Researcher: This site on Lectin-C, from Phytolacca americana, mixes acidic loops with exposed nonpolar patches. An antibody must cover those patches while giving any buried carboxylates partners to replace water.

The target sequence is APVCGVRASGRVCPDGYCCSQWGYCGTTEEYCGKGCQSQCDYNRCGKEFGGKECHDELCCSQYGWCGNSDGHCGEGCQSQCSYWRCGKDFGGRLCTEDMCCSQYGWCGLTDDHCEDGCQSQCDLPT

The starting antibody Fv is VH: QVQLVQSGAEVKKPGASVKVSCKASGYILTGRPIHWVRQAPGQGLEWMGYIYLSSGDTKYNEKFRGKATMTSDTSASTAYMELSSLRSDDTAVYYCARKYFLQPSLAYWGQGTTVTVSS VL: DIVMTQSPSTLSASVGDRVTITCKASQDIWIAVAWYQQKPGKAPKLLISDASTLQSGVPSRFSGSGSGTEFTLTISSLQPDDFATYFCQQSFDYPWTFGQGTKLEIK

Predicted complex (target, then binder):
């Protein structure tokens, strides 16, 4: 059953989630784009949004979307472009908050970050 | 390492006020607020509200509006909570806490500040 | 306010037991639930976020499940270190609210 929007008595998703036209919470374009019922600009940023910087130190893409992928943090990134990057290709940068540095120079705490090929801080925090 | 260090225990009389501090260290906080949670003796946990250190923006649990006032000092990386017009039922441990990134869950907690209100 | 009702209030168990603690929300809260462990005199420790995501550094014997209105925390094989009080917490809507707690005692 729907958890947000008109079919859920106008309820709003938790912070960071858009309410889709169908009443479900998410962060991708199908939730935050056409038909979005609430918090639709939470993941928007950059010059078209008043220079807004992203929550959780996420990169602001050239198209004004918050995220931590190559499309957000690479060419055209408007702000906060290196917080989530690390390792040999980034001057040996260590991740903040004890995150692991993946083989591809991304900060995170998943097995893909902390295991095979991990460059630094590879033991998960206790 | 992210650490939240709170001010020491306080003993107050009814009608007084108290200001609890919570200093963040280890990382510069940008997009995540400091939350305040209380726990009365032998009781469960109650969320009181949050404050963003840099902007000073707050959200209060309405139960505590007028009782609690949250402020911040960005240069000191410190959040404050002032409790006014203290009553005996304000006796509790007051925690500050901060969420982990990309999750609404409170992963980092201060050691707690015991406030005792007695005649 | 969303009410979180935990059960049982007290649970007696032996080392090695599988234990399950449940939490019921007064409305559909999707997966917006966290679980905490608290020992006497100490701050709560986060175990599980978003109903089932294990926090880094938490032993794999802890797991969480559920969505909507009913959620569970399971300890697959109880260890001496696990005797504590456990709380669920919803983060779907403000004010955030906690369950009353479950005290897990050694039998």
């Amino acid at each position: 059953a729907p958890v947000c929007g008109v079919r859920a008595s106008g309820r709003v998703c938790p912070d960071g989630y858009c309410c889709s036209q169908w009443g479900y919470c998410g962060t991708t374009e199908e939730y935050c784009g056409k038909g979005c019922q609430s918090q639709c600009d939470y993941n928007r940023c950059g010059k078209e949004f008043g220079g807004k910087e992203c929550h959780d130190e996420l990169c602001c893409s050239q198209y004004g979307w918050c995220g931590n992928s190559d499309g957000h943090c690479g060419e055209g990134c408007q702000s906060q472009c290196s917080y989530w990057r690390c390792g040999k290709d980034f001057g040996g940068r260590l991740c903040t908050e004890d995150m692991c540095c993946s083989q591809y120079g991304w900060c995170g705490l998943t097995d893909d970050h902390c295991e095979d090929g991990c460059q630094s801080q590879c033991d998960l925090p206790t | 390492q992210v650490q939240l260090v709170q001010s020491g225990a306080e003993v107050k009389k009814p009608g007084a006020s108290v200001k609890v501090s919570c200093k963040a260290s280890g990382y510069i906080l940008t997009g995540r607020p400091i939350h305040w949670v209380r726990q009365a003796p032998g009781q469960g946990l109650e969320w009181m509200g949050y404050i963003y250190l840099s902007s000073g923006d707050t959200k209060y649990n309405e139960k505590f509006r007028g009782k609690a006032t949250m402020t911040s000092d960005t240069s000191a990386s410190t959040a404050y909570m002032e409790l006014s017009s203290l009553r005996s039922d304000d006796t509790a441990v007051y925690y500050c806490a901060r969420k982990y990134f990309l999750q609404p869950s409170l992963a980092y907690w201060g050691q707690g500040t015991t406030v005792t209100v007695s005649s | 306010d969303i009410v979180m009702t935990q059960s049982p209030s007290t649970l007696s168990a032996s080392v090695g037991d599988r234990v399950t603690i449940t939490c019921k929300a007064s409305q559909d809260i999707w997966i917006a639930v966290a679980w905490y462990q608290q020992k006497p005199g100490k701050a709560p420790k986060l175990l599980i976020s978003d109903a089932s995501t294990l926090q880094s550094g938490v032993p794999s014997r802890f797991s969480g499940s559920g969505s909507g209105t009913e959620f569970t925390l399971t300890i697959s094989s109880l260890q001496p270190d696990d005797f504590a009080t456990y709380f669920c917490q919803q983060s779907f809507d403000y004010p955030w609210t906690f369950g009353q707690g479950t005290k897990l005692e050694i039998k």

Modeller: All structures and outcomes here are computed predictions, not measurements. Numbering is sequential along each chain. Initially, the heavy chain meets target Asp56, Glu57 and Glu97, while the light chain covers the patch around target Pro14.

Researcher: What happens with heavy-chain Arg32Pro and Phe101Tyr plus light-chain Thr53Ser?

Modeller: Heavy-chain Arg32, in CDR-H1, forms salt bridges with all three acids, and Phe101, in CDR-H3, rests against target Asp56, Trp84, Glu97 and Met99. The threonine has no stable contact. This variant scores far below the start, which remains the baseline. No reliable pose emerges, though losing the arginine's hydrogen-bond donors may contribute.

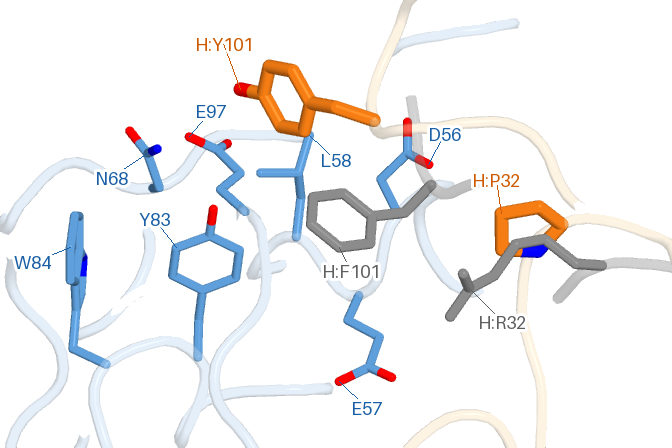
Heavy-chain Arg32Pro and Phe101Tyr, old side chains gray and new ones orange, near target Asp56, Glu57 and Glu97 in blue. Throughout, dashed lines are the polar contacts of just the one model drawn; the text counts only contacts that most of the models share.

Researcher: And heavy-chain Tyr100Arg with Phe101Pro?

Modeller: The tyrosine, beside that phenylalanine, touches target Leu109. Computed binding is essentially unchanged, so neither is kept. The arginine only grazes the target, while proline retains contact with target Trp84 and Glu97, suggesting the aromatic ring is dispensable.

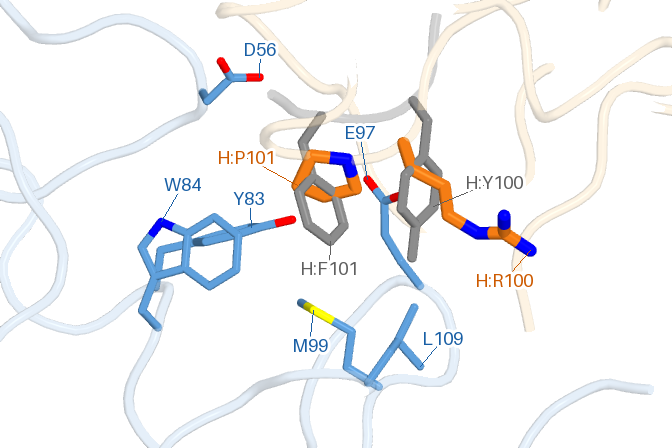
Heavy-chain Tyr100Arg and Phe101Pro near target Trp84, Glu97 and Leu109.

Researcher: What about heavy-chain Arg32Tyr and Phe101Pro with light-chain Asp93Glu?

Modeller: This replaces the triply bridged arginine, the packed phenylalanine and a CDR-L3 aspartate without a steady partner. The variant is a far better predicted binder and becomes the baseline. The tyrosine packs against and hydrogen-bonds to target Asp56, proline meets target Trp84, and glutamate pairs with target Arg11. Glutamate's extra methylene plausibly supplies the reach, but the three contributions cannot be separated.

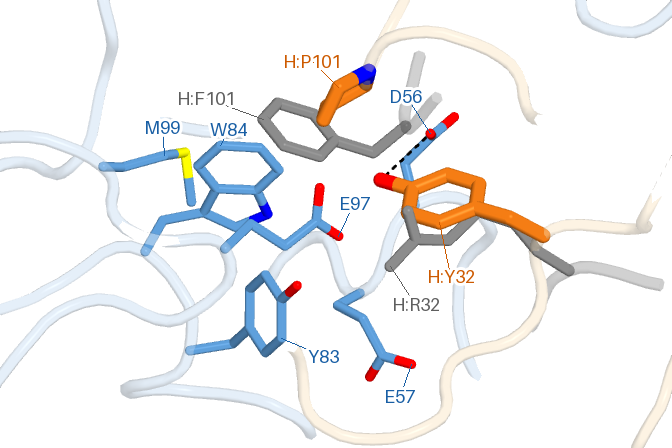
Heavy-chain Arg32Tyr and Phe101Pro near target Asp56, Glu57 and Trp84.

Researcher: How do heavy-chain Tyr32Asn and Tyr100Val fare with light-chain Gln27Tyr?

Modeller: The outgoing tyrosines contact target Asp56 and Leu109, and the CDR-L1 glutamine brushes target Arg11. Computed binding goes down sharply. The new tyrosine lies against that arginine, but both smaller heavy-chain residues largely disengage, and heavy-chain Leu102 loses its backbone hydrogen bond to target Asp56. Those losses probably outweigh the gains.

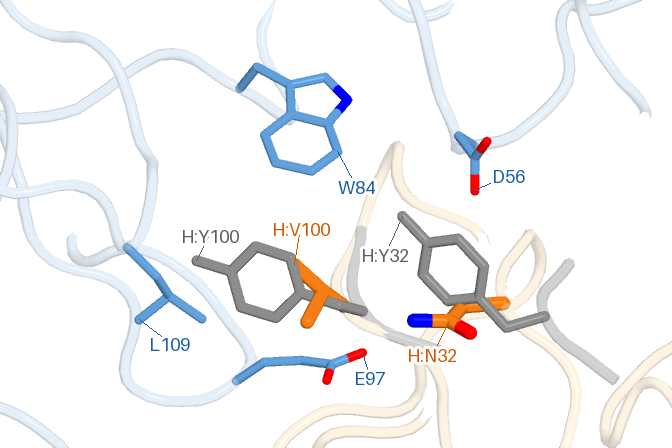
Heavy-chain Tyr32Asn and Tyr100Val near target Asp56, Glu97 and Leu109.

Researcher: What about heavy-chain Pro33Lys, Tyr100Arg and Pro104Leu?

Modeller: Neither proline has a lasting contact, and the tyrosine touches target Leu109. The predicted effect is neutral, so the baseline stays. Lysine pairs with target Asp15 and leucine covers target Pro14 and Tyr17, but heavy-chain Tyr32 releases target Asp56, perhaps cancelling the benefit.

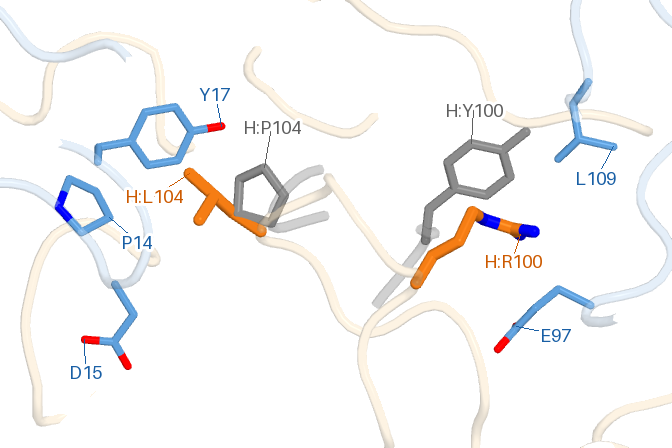
Heavy-chain Tyr100Arg and Pro104Leu near target Pro14, Tyr17 and Leu109.

Researcher: And heavy-chain Thr30Arg with Leu102Asn?

Modeller: The threonine meets target Glu57 and Tyr83, while the leucine nestles against target Asp56, Leu58 and Trp84. By the model, this variant is less likely to bind. Asparagine hydrogen-bonds to target Asp56, and the arginine's backbone to target Glu53, but the antibody shifts. The new polar contacts may be a poor exchange for leucine's nonpolar packing.

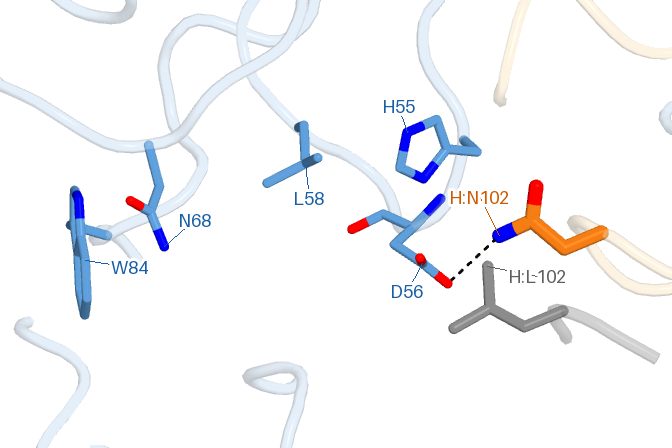
Heavy-chain Leu102Asn near target His55, Asp56, Leu58 and Trp84.

Researcher: What do heavy-chain Pro33Lys and Tyr100Arg do as a pair?

Modeller: Again the proline is unengaged and the tyrosine touches target Leu109. The variant scores level with the baseline and is set aside. Lysine again bridges to target Asp15, while heavy-chain Tyr32 and Lys99 lose their bonds to target Asp56. Since the version including heavy-chain Pro104Leu fares similarly, that leucine apparently adds little in this setting.

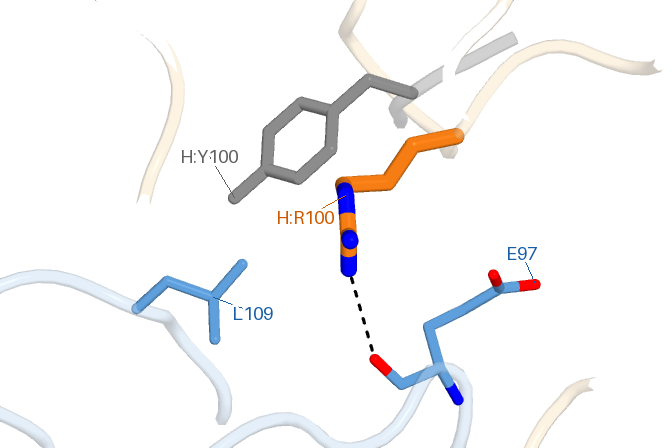
Heavy-chain Tyr100Arg near target Glu97 and Leu109.

Researcher: How about heavy-chain Gly31Asn with Pro104Leu?

Modeller: The glycine skims target Glu57, and the proline has no regular partner. The predicted effect is negative. Asparagine hydrogen-bonds to target Gln80 and leucine reaches target Pro14 and Tyr17, but the pose moves and heavy-chain Arg98 loses its bridge to target Glu97. This rearrangement may cost more than it returns.

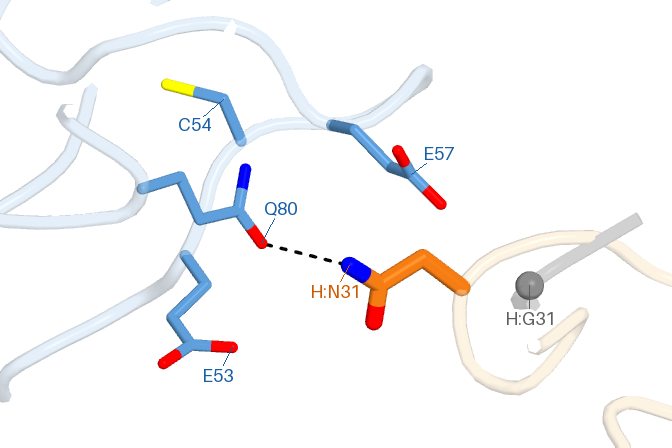
Heavy-chain Gly31Asn near target Glu53, Glu57 and Gln80.

Researcher: And heavy-chain Ile28Ser with light-chain Gln27Asp and Trp30Ile?

Modeller: The isoleucine touches target Thr96, the glutamine brushes target Arg11, and the tryptophan covers target Pro14, Tyr17 and Cys25. Computed binding holds roughly steady, leaving the baseline in place. In a shifted pose, serine meets target Glu57 and the new isoleucine target Val3. Aspartate bridges to target Arg11, possibly helping offset the loss of heavy-chain Arg98's salt bridge.

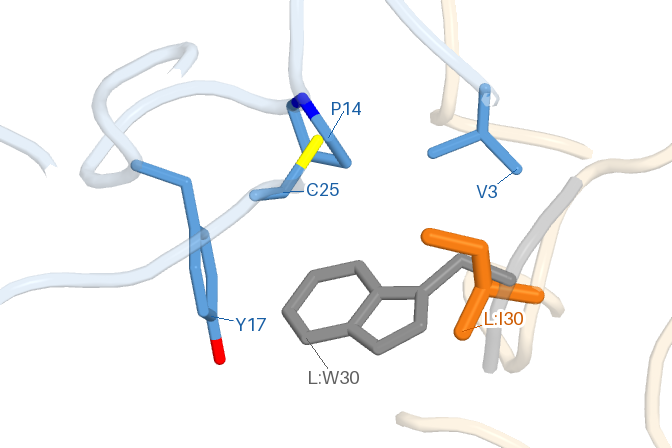
Light-chain Trp30Ile near target Val3, Pro14, Tyr17 and Cys25.

Researcher: What comes of heavy-chain Pro33Lys, Pro104Leu and Ser105Gly?

Modeller: None of the outgoing residues consistently touches the target. This is a poorer predicted binder. Lysine and leucine make their familiar contacts and glycine makes none, while heavy-chain Tyr32 and Leu102 lose their hydrogen bonds to target Asp56. Replacing two prolines and adding glycine may loosen the loops.

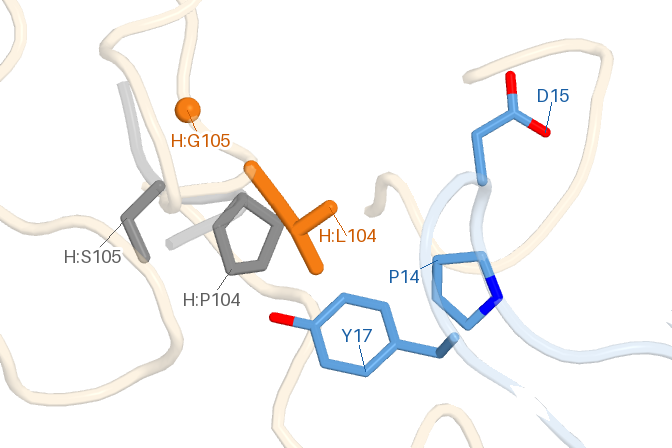
Heavy-chain Pro104Leu and Ser105Gly near target Pro14, Asp15 and Tyr17.

Researcher: What about heavy-chain Tyr32Arg with light-chain Phe92Tyr and Glu93Asp?

Modeller: The tyrosine bonds to target Asp56, the phenylalanine covers target Val3, Arg11, Pro14 and Cys25, and the glutamate pairs with target Arg11. The variant scores far below the baseline. Arginine regains its three salt bridges, but the new tyrosine packs less widely and aspartate loses the pairing. Extra bridges apparently cannot make up for the other changes.

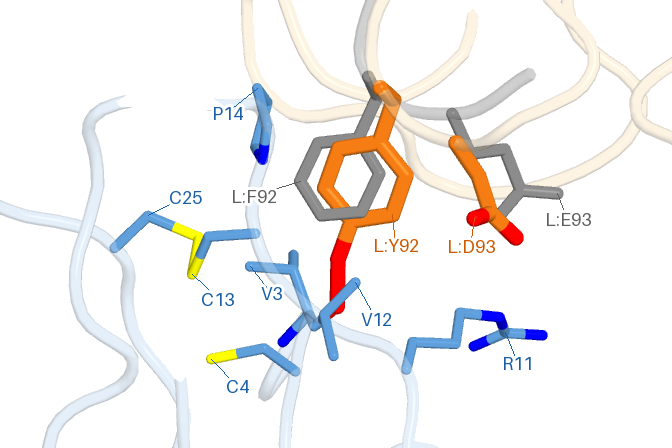
Light-chain Phe92Tyr and Glu93Asp near target Val3, Arg11 and Pro14.

Researcher: And heavy-chain Pro101Thr with light-chain Gln27Glu and Asp28Ser?

Modeller: The proline rests on target Trp84 and the glutamine grazes target Arg11. The aspartate touches target Val3 and bonds to target Arg11 through its backbone. The predicted effect is strongly negative. Glutamate bridges to that arginine and serine keeps the backbone bond, but threonine scarcely engages, the pose shifts, and heavy-chain Arg98 and Lys99 lose their salt bridges. Proline may support a loop shape that threonine does not.

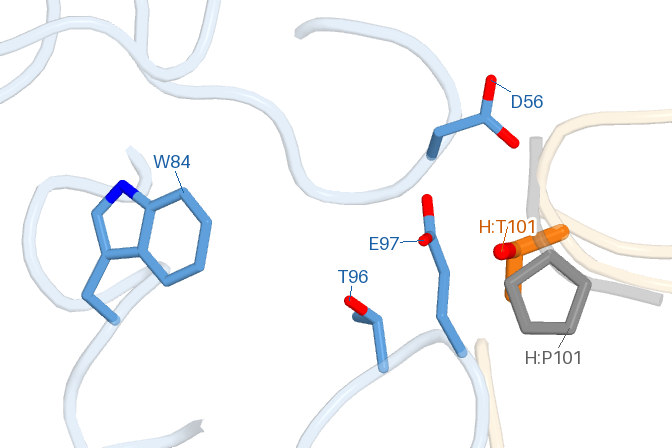
Heavy-chain Pro101Thr near target Asp56, Trp84 and Glu97.

Researcher: How do heavy-chain Tyr100Arg, Pro104Leu and Ala107Gly fare?

Modeller: Of these CDR-H3 residues, only the tyrosine has a steady contact, with target Leu109. Computed binding goes up, and all three enter the baseline. Arginine pairs with target Asp98, and leucine covers target Pro14 and Tyr17. Glycine has no partner but might help the loop accommodate both contacts, although nothing isolates its role.

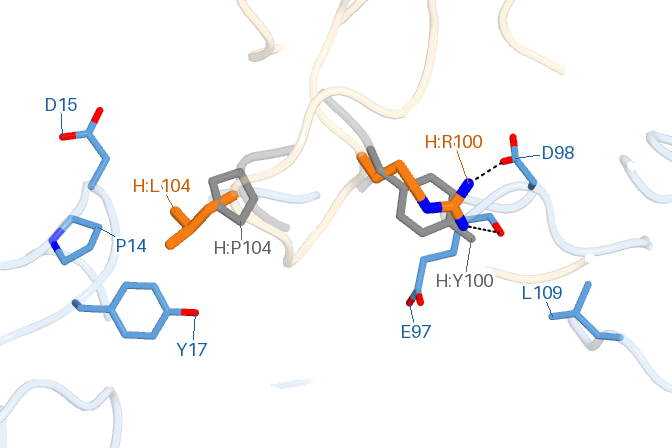
Heavy-chain Tyr100Arg and Pro104Leu near target Pro14, Tyr17 and Asp98.

Researcher: What about heavy-chain Arg100Thr with light-chain Ser91Tyr?

Modeller: The arginine holds that bridge to target Asp98, and the CDR-L3 serine skims target Pro14. The variant is more likely to bind, by the model, and becomes the baseline. Both new side chains make only glancing contact, so their own interactions do not explain the result. The benefit may be indirect: heavy-chain Tyr32 moves its hydrogen bond from target Asp56 to Glu57, and heavy-chain Leu102 gains contact with target Glu97.

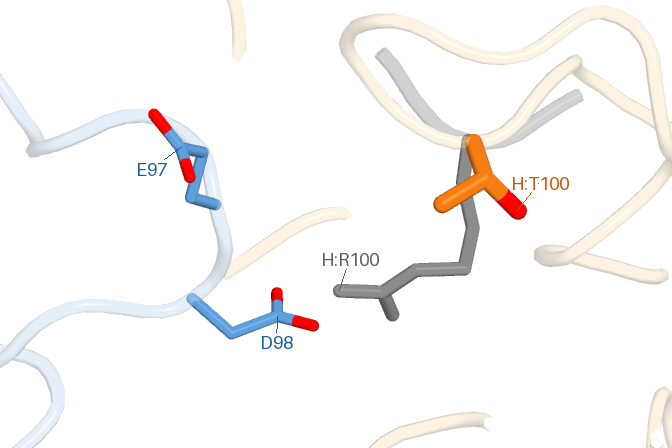
Heavy-chain Arg100Thr near target Glu97 and Asp98.

Researcher: And heavy-chain Pro33Lys, Ser54Lys and Gly107Ala?

Modeller: These positions, one in each heavy-chain CDR, lack stable contacts. The variant is a much poorer predicted binder. The lysines bridge to target Asp15 and Glu53, but the pose shifts and heavy-chain Tyr32 leaves target Glu57. The new pairings or the restored methyl group may disturb the fit.

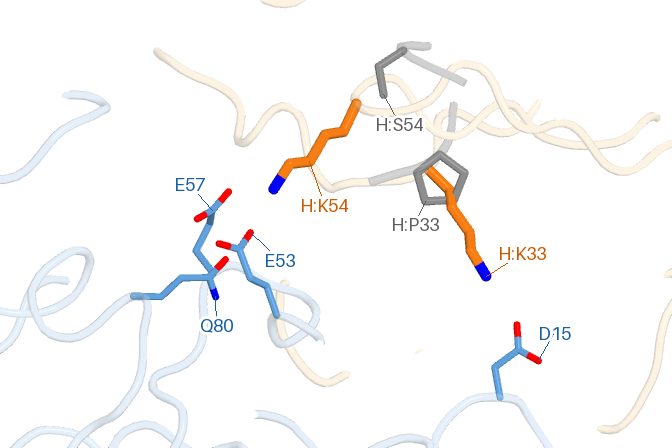
Heavy-chain Pro33Lys and Ser54Lys near target Asp15, Glu53 and Glu57.

Researcher: What happens with heavy-chain Gly31Asn and Thr100Arg plus light-chain Val33Leu?

Modeller: The threonine brushes target Asp56, and the other two are unengaged. This variant scores about even with the baseline and is not kept. No new residue finds a steady partner. Heavy-chain Tyr32 loses target Glu57 while heavy-chain Thr30 picks it up, perhaps an even trade.

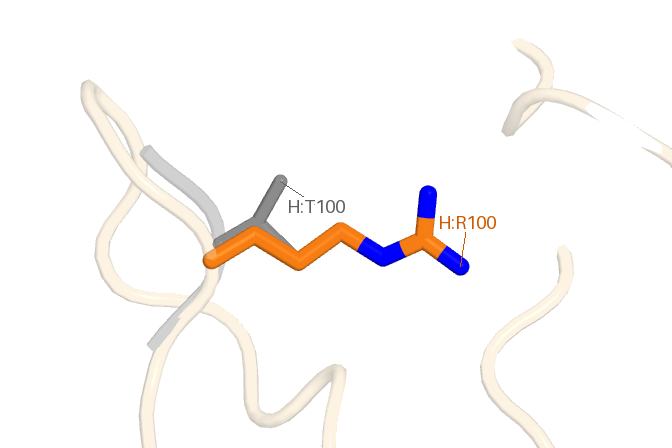
Heavy-chain Thr100Arg, with no target residue close enough to draw.

Researcher: Which design comes out best overall?

Modeller: The one carrying heavy-chain Arg32Tyr, Tyr100Thr, Phe101Pro, Pro104Leu and Ala107Gly with light-chain Ser91Tyr and Asp93Glu. It scores far above the start, with a confidently predicted interface.

Its sequence is VH: QVQLVQSGAEVKKPGASVKVSCKASGYILTGYPIHWVRQAPGQGLEWMGYIYLSSGDTKYNEKFRGKATMTSDTSASTAYMELSSLRSDDTAVYYCARKTPLQLSLGYWGQGTTVTVSS VL: DIVMTQSPSTLSASVGDRVTITCKASQDIWIAVAWYQQKPGKAPKLLISDASTLQSGVPSRFSGSGSGTEFTLTISSLQPDDFATYFCQQYFEYPWTFGQGTKLEIK

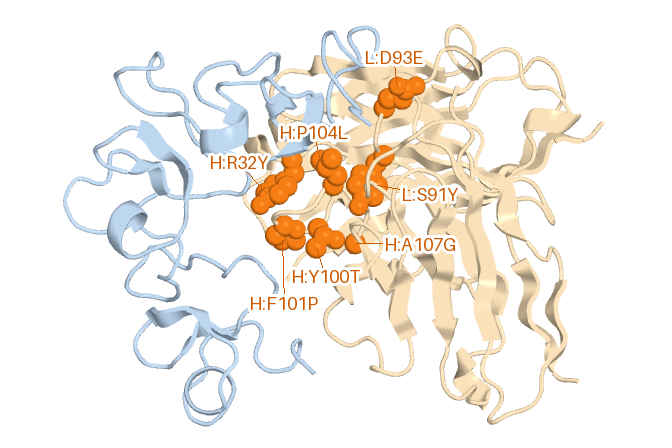
The final complex, target pale blue and binder pale orange, with side chains that differ from the start as orange spheres.

Researcher: So what does this target want from a binder?

Modeller: Around target Asp56 and Glu57, the predictions favor packing combined with polar partners. Heavy-chain Tyr32 supplies a hydrogen-bonding ring, Lys99 a positive charge, and Leu102 a nonpolar side chain plus a backbone hydrogen bond. Heavy-chain Pro101 and Gly107 may shape the loop, while position 100 needs no charge.

Around target Pro14, they favor nonpolar cover from light-chain Trp30 and Phe92 and, depending on context, heavy-chain Leu104. Light-chain Tyr94 hydrogen-bonds to target Asp15, and light-chain Glu93 offers an acid long enough to reach target Arg11.

Because the substitutions come in groups, individual preferences remain inferences. Still, the predictions argue against proline, asparagine or a return to arginine at heavy-chain 32, threonine at 101 and asparagine at 102. They also discourage adding lysines simply because the surface is acidic: heavy-chain Lys33 always finds a salt bridge, yet no variant containing it scores above its baseline.